# Replacements in a nanobody against an SH3b domain-containing protein

The target is an SH3b domain-containing protein from Moraxella pluranimalium.

Target sequence: MLMPSISHARPQCYVDDPTGTPLNVRSTPNGQVIGRLKNGEPLFIIGDAIDSRGRAWLKIIYDTPNGGVEAYIYGEYYSCLDT

Starting nanobody, numbered sequentially like the target: QVQLVESGGGLVQAGDSLRLSCAASGRTTSIHSMGWFRQAPGKERERVASIGGMFGSTDYADSVKGRFTISRDNAKRTLYLQMNTLKPEDTAVYYCAAISKGDTEYWGQGTQVTVSS

All structures and changes in binding described here are computed predictions, and none has been confirmed by measurement.

## Ile99Leu

The binder's Ile99, in CDR3, lies against target Arg55. Swapping in Leu is predicted to leave a much weaker binder, and the starting design remains the current lead. The mutant has no reliable docked arrangement, so contacts cannot explain why merely moving a side-chain branch costs so much.

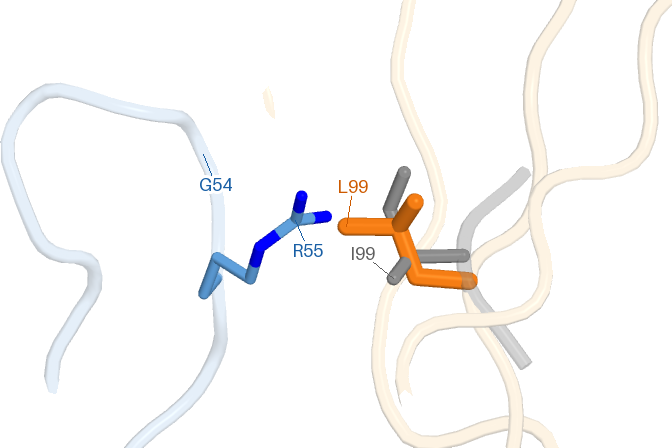
Ile99Leu near target Gly54 and Arg55, with the old side chain gray, the new one orange and target residues blue. These views use one predicted model apiece and draw its polar contacts as dashes; the description keeps to bonds found in a majority of the models.

## Phe55Tyr

In CDR2, the binder's Phe55 rests on target Ile45, Gly47 and Asp48, and its backbone hydrogen-bonds to Asp48. Phe55Tyr greatly weakens predicted binding and is dropped. Again the complex cannot be placed with confidence. The added hydroxyl may be too bulky or too polar for this largely nonpolar patch.

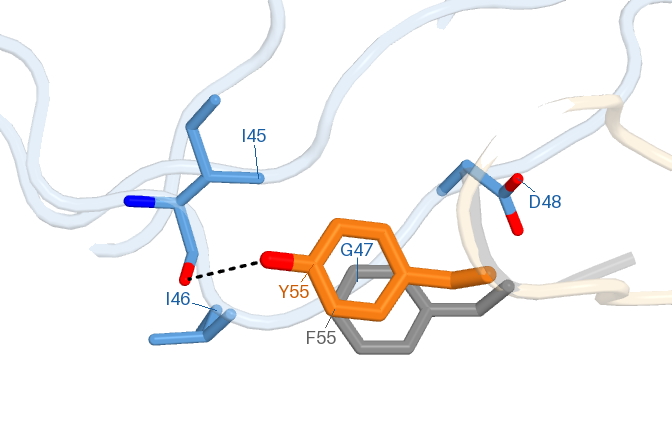
Phe55Tyr beside target Ile45, Ile46, Gly47 and Asp48.

## Ser30Asn/Gly52Ala/Ile99Phe

The binder's Ser30, in CDR1, has no lasting target contact. Its Gly52, in CDR2, only grazes target Asp48, Ile50 and Ala56, while Ile99 meets target Arg55. Bearing all three replacements, the binder is predicted to bind more strongly and becomes the current lead.

Asn30 stays out of contact, Ala52 settles against target Asp48 and Ile50, and Phe99 keeps the Arg55 contact. Binder Ser33, Ser50 and Phe55 gain packing on target Ala56, Ile50 and Ile6, respectively, while binder Asp103 stops packing against target Tyr74. A methyl can fill a small gap, and an aromatic ring can stack on arginine, but no replacement can be credited individually.

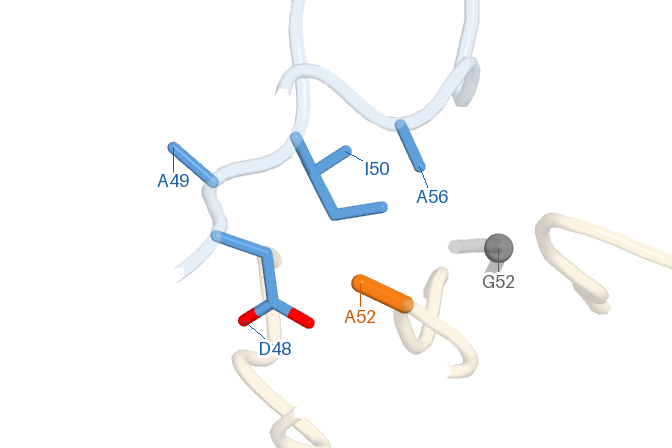
Gly52Ala among target Asp48, Ala49, Ile50 and Ala56.

## His32Leu

The binder's His32, in CDR1, sits against target Gly75 and Glu76. Introduced into the current lead, His32Leu is a predicted improvement and is carried forward. Leu32 still touches Glu76, while binder Arg47 loses its packing on target Gly54. The contacts do not explain the gain, though an aliphatic side chain may be easier to bury here than a polar imidazole.

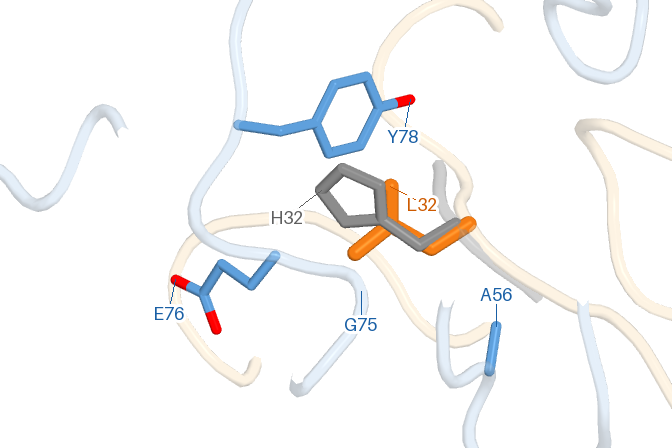
His32Leu near target Ala56, Gly75, Glu76 and Tyr78.

## Ser57Gly

The binder's Ser57, in CDR2, nestles against target Asp48, hydrogen-bonding through both backbone and hydroxyl. The predicted affinity of Ser57Gly comes out behind that of the current lead, which stays. Only the backbone bond survives. The hydroxyl, which reached both the side chain and the backbone of Asp48, probably helps anchor the loop.

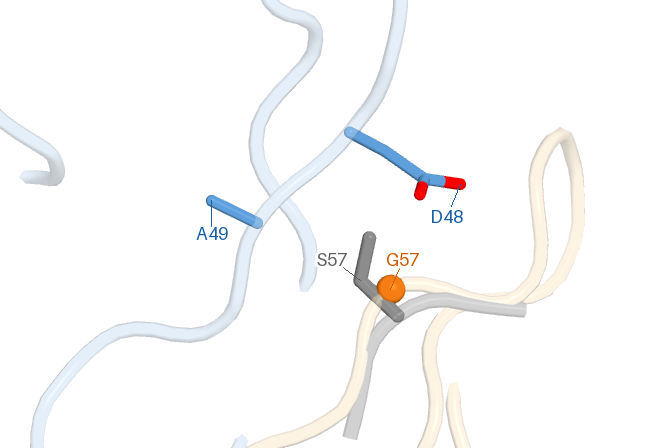
Ser57Gly beside target Asp48 and Ala49.

## Phe55His

In the current lead, the binder's Phe55 covers target Ile6, Ile45, Ile46, Gly47 and Asp48. Swapping in His is expected to leave a far weaker binder, so Phe stays. His55 keeps Gly47 and Asp48, including the backbone bond, but loses the isoleucines. Binder Gly56 gains a backbone bond to Asp48, while binder Thr28 and Ser33 lose packing. A smaller, polar ring seems a poor cover for this hydrophobic surface.

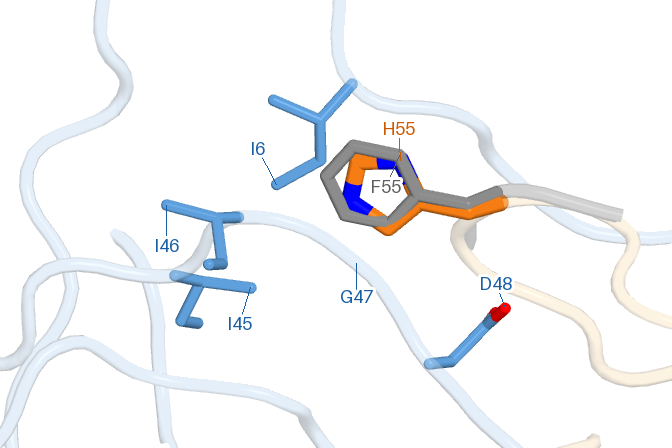
Phe55His with target Ile6, Ile45, Ile46, Gly47 and Asp48.

## Phe55His/Ser57Glu/Glu105Gln

The binder's Phe55 covers the isoleucine patch, its Ser57 bonds to target Asp48, and its Glu105, in CDR3, forms a salt bridge with target Arg55. Together, these replacements sharply weaken predicted binding and are discarded. No dependable complex emerges. Glu57 would put an acid beside Asp48 and Gln105 would give up a charge pair, but Phe55His is already damaging alone, so their shares are unknown.

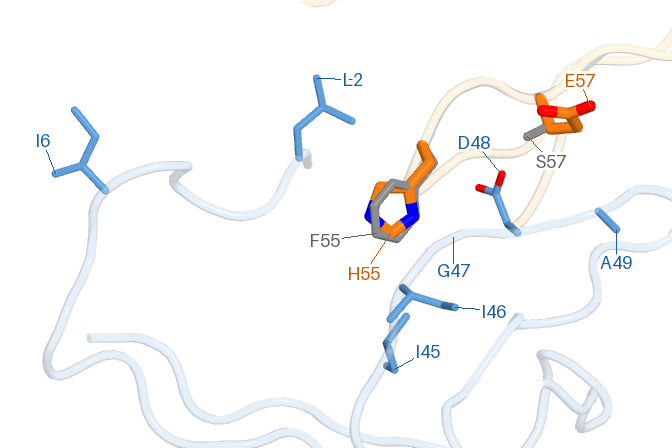
Phe55His and Ser57Glu near target Ile6, Ile45, Gly47, Asp48 and Ala49.

## Ser33Gly

The binder's Ser33, in CDR1, hydrogen-bonds to the backbone of target Gly54 and touches target Ala56. Bearing Ser33Gly, the binder is predicted to bind far less strongly, and Ser is kept. Gly33 makes no stable contact, and binder Thr28 and Ile31 let go of the target's N-terminus, despite new contacts elsewhere. Losing the hydroxyl while adding flexibility probably unsettles CDR1.

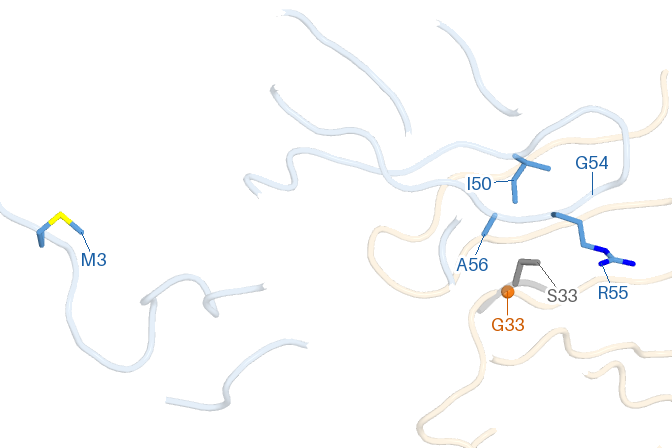
Ser33Gly near target Ile50, Gly54, Arg55 and Ala56.

## Ala52Val

The binder's Ala52 fits against target Asp48 and Ile50. In the current lead, Ala52Val is a large predicted setback and is not retained. Val52 also reaches target Ala56, but binder Met54 loses its backbone bond to Asp48, and framework contacts with the target's N-terminus rearrange. The space apparently accepts a methyl, whereas a branched group displaces its neighbors.

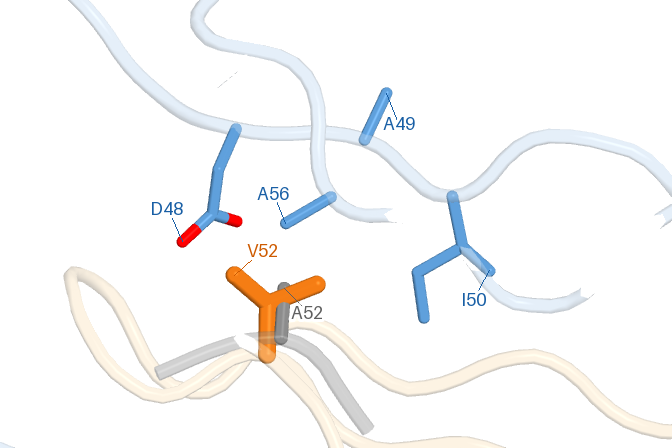
Ala52Val among target Asp48, Ala49, Ile50 and Ala56.

## Leu32Ile

The binder's Leu32 leans on target Glu76. The modelled affinity of Leu32Ile comes out about even with the current lead, so Leu stays. Ile32 shifts onto target Ala56, Tyr74 and Gly75, and binder Ser33 and Asp103 gain contacts around target Arg55. Either aliphatic shape seems acceptable, and additional contacts need not raise the predicted affinity.

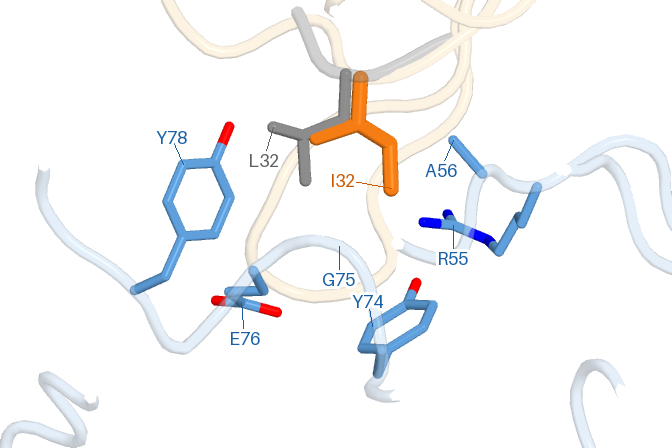
Leu32Ile near target Ala56, Tyr74, Gly75 and Glu76.

## Thr29Ser

The binder's Thr29, in CDR1, just brushes target Met1, Leu2 and Pro4. Swapping in Ser is predicted to leave an about equally good binder, and the current lead stands. Ser29 still skims Met1 and Pro4, and binder Asn74 gains a backbone bond with Leu2. The threonine methyl evidently contributes little at this edge.

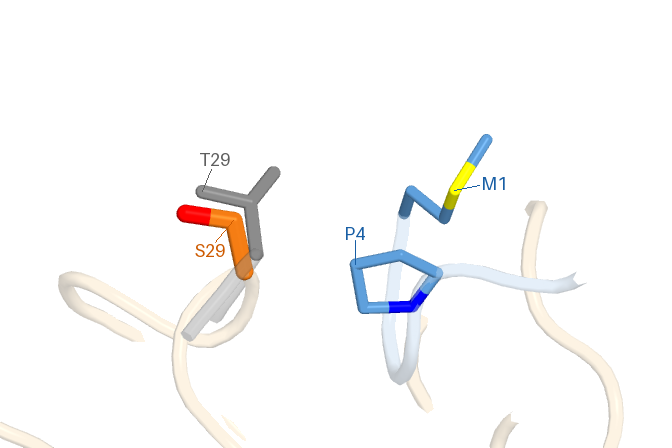
Thr29Ser beside target Met1 and Pro4.

## Ser50Thr

The binder's Ser50, in CDR2, lies against target Ile50. Ser50Thr strongly weakens predicted binding and is set aside. Thr50 keeps that contact, but binder Arg47 loses its hydrogen bond to the backbone of target Ser52, and binder Ser33 and Asn74 lose packing. Even one extra methyl may crowd this site.

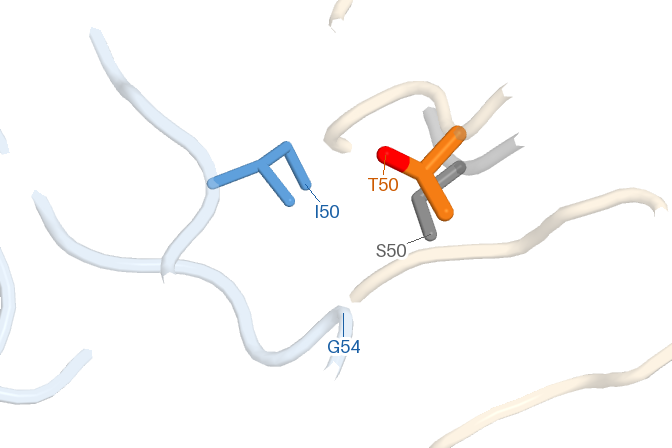
Ser50Thr beside target Ile50 and Gly54.

## Thr29Ser/Ser33Gly/Phe55Lys

The binder's Thr29 skims the target's N-terminus, its Ser33 holds target Gly54 and Ala56, and its Phe55 covers the isoleucines. With these replacements, the binder is predicted to bind much less strongly, leaving the current lead unchanged. The mutant has no trustworthy binding mode. Ser33Gly alone could account for the loss, although a charged lysine is also unlikely to suit the hydrophobic patch.

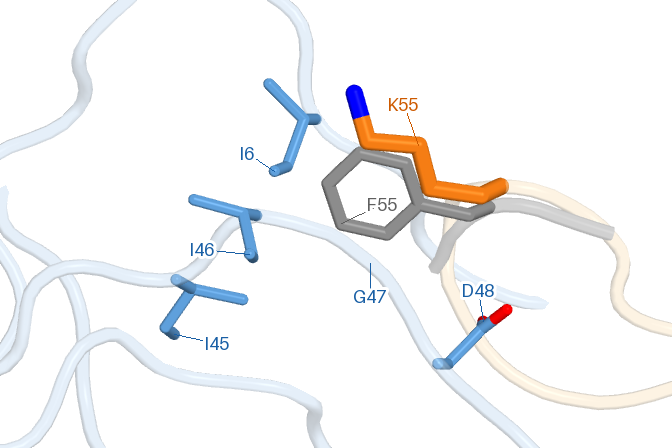
Phe55Lys, overlaid on the earlier design's pose, near target Ile6, Ile45, Ile46, Gly47 and Asp48.

## Ser50Tyr

The binder's Ser50 meets target Ile50 through its short side chain. Introducing Ser50Tyr is a major predicted setback, so Ser remains. The ring extends to target Arg53 and Gly54, and binder Gly56 and Lys101 gain hydrogen bonds, but binder Thr28 and Ile31 release the target's N-terminus. As with Thr, the added bulk probably shifts how the nanobody sits.

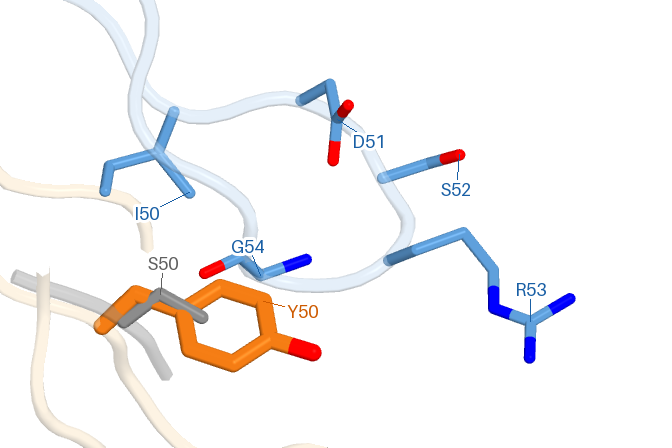
Ser50Tyr along target Ile50, Asp51, Ser52, Arg53 and Gly54.

## Met54Val

The binder's Met54, in CDR2, reaches target Ile6, Ile45, Leu58 and Tyr78, and its backbone bonds to target Asp48. The predicted affinity of Met54Val comes out ahead, making this mutant the current lead. Val54 keeps Ile6, Leu58 and the backbone bond but gives up Ile45 and Tyr78. Binder Gly56 gains a backbone bond to Asp48, and binder Arg72 leaves target Met3. A compact, less flexible hydrophobe may seat the loop better, though the Gly56 bond also appears in unfavorable mutants and cannot be the whole explanation.

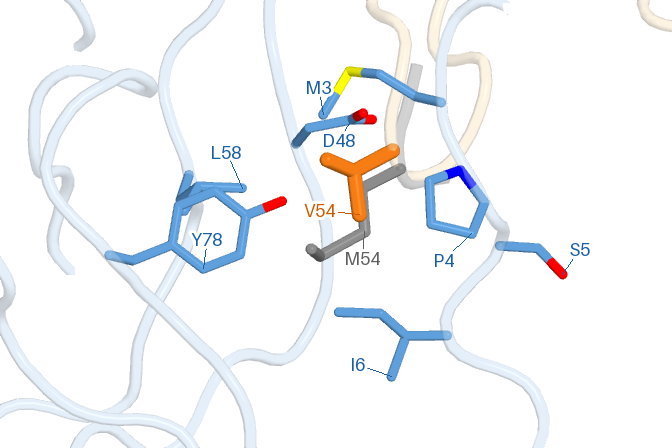
Met54Val among target Ile6, Asp48, Leu58 and Tyr78.

## Phe55Leu

The binder's Phe55 now spans target Ile45, Ile46, Gly47 and Asp48. Swapping in Leu is predicted to leave a much weaker binder, and Phe is retained. Leu55 holds Gly47 and Asp48 but misses the isoleucines. Binder Val54 loses its backbone bond to Asp48, and binder Asp103 its salt bridge with target Arg55. Hydrophobicity alone appears insufficient without the reach and flat face of the phenyl ring.

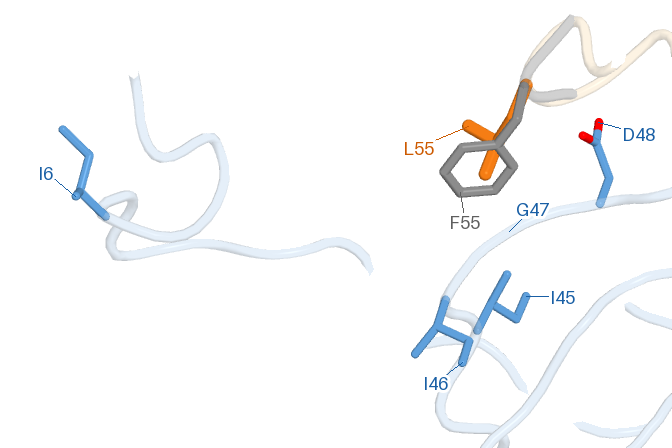
Phe55Leu with target Ile6, Ile45, Ile46, Gly47 and Asp48.

## The resulting design

The best design carries Ser30Asn/His32Leu/Gly52Ala/Met54Val/Ile99Phe. It is predicted to bind far better than the start, with a confidently modelled interface.

Its sequence: QVQLVESGGGLVQAGDSLRLSCAASGRTTNILSMGWFRQAPGKERERVASIAGVFGSTDYADSVKGRFTISRDNAKRTLYLQMNTLKPEDTAVYYCAAFSKGDTEYWGQGTQVTVSS

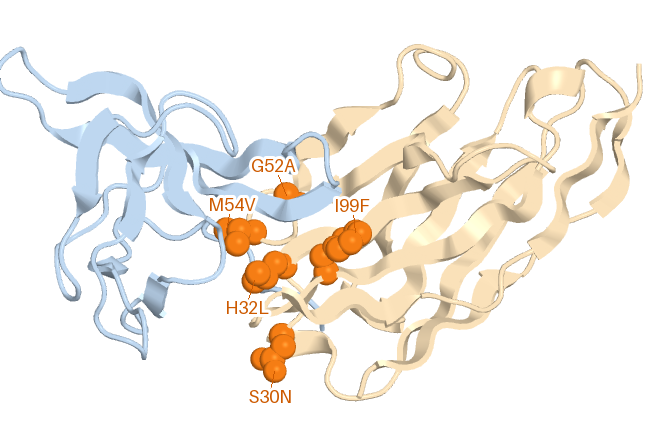
The final complex, with the target pale blue, the binder pale orange and side chains that differ from the start as orange spheres.

## What this target wants from a binder

The predictions favor a CDR2 fitted closely to the target strand around Asp48. That residue takes hydrogen bonds from the backbone of binder positions 54 to 57 and from the Ser57 hydroxyl. Binder position 55 favors Phe over the target's Ile45 and Ile46, and position 54 favors compact Val against target Ile6 and Leu58. Beside target Ile50, small binder residues fit best: Ser at 50 and Ala at 52.

In CDR1, the predictions favor Ser33 against target Gly54 and Ala56, and Leu or Ile at 32 near target Gly75, while position 29 accepts Thr or Ser. In CDR3, Phe99 lies against target Arg55, with binder Asp103 and Glu105 supplying salt bridges, although none of these three residues was tested in isolation.

The changes to avoid, by these predictions, are Tyr, His or Leu at binder position 55, extra bulk at 50, anything as large as Val at 52, Gly at 33 or 57, and Leu at 99. Preserving the close fit and its hydrogen bonds appears to matter more than reaching additional target residues.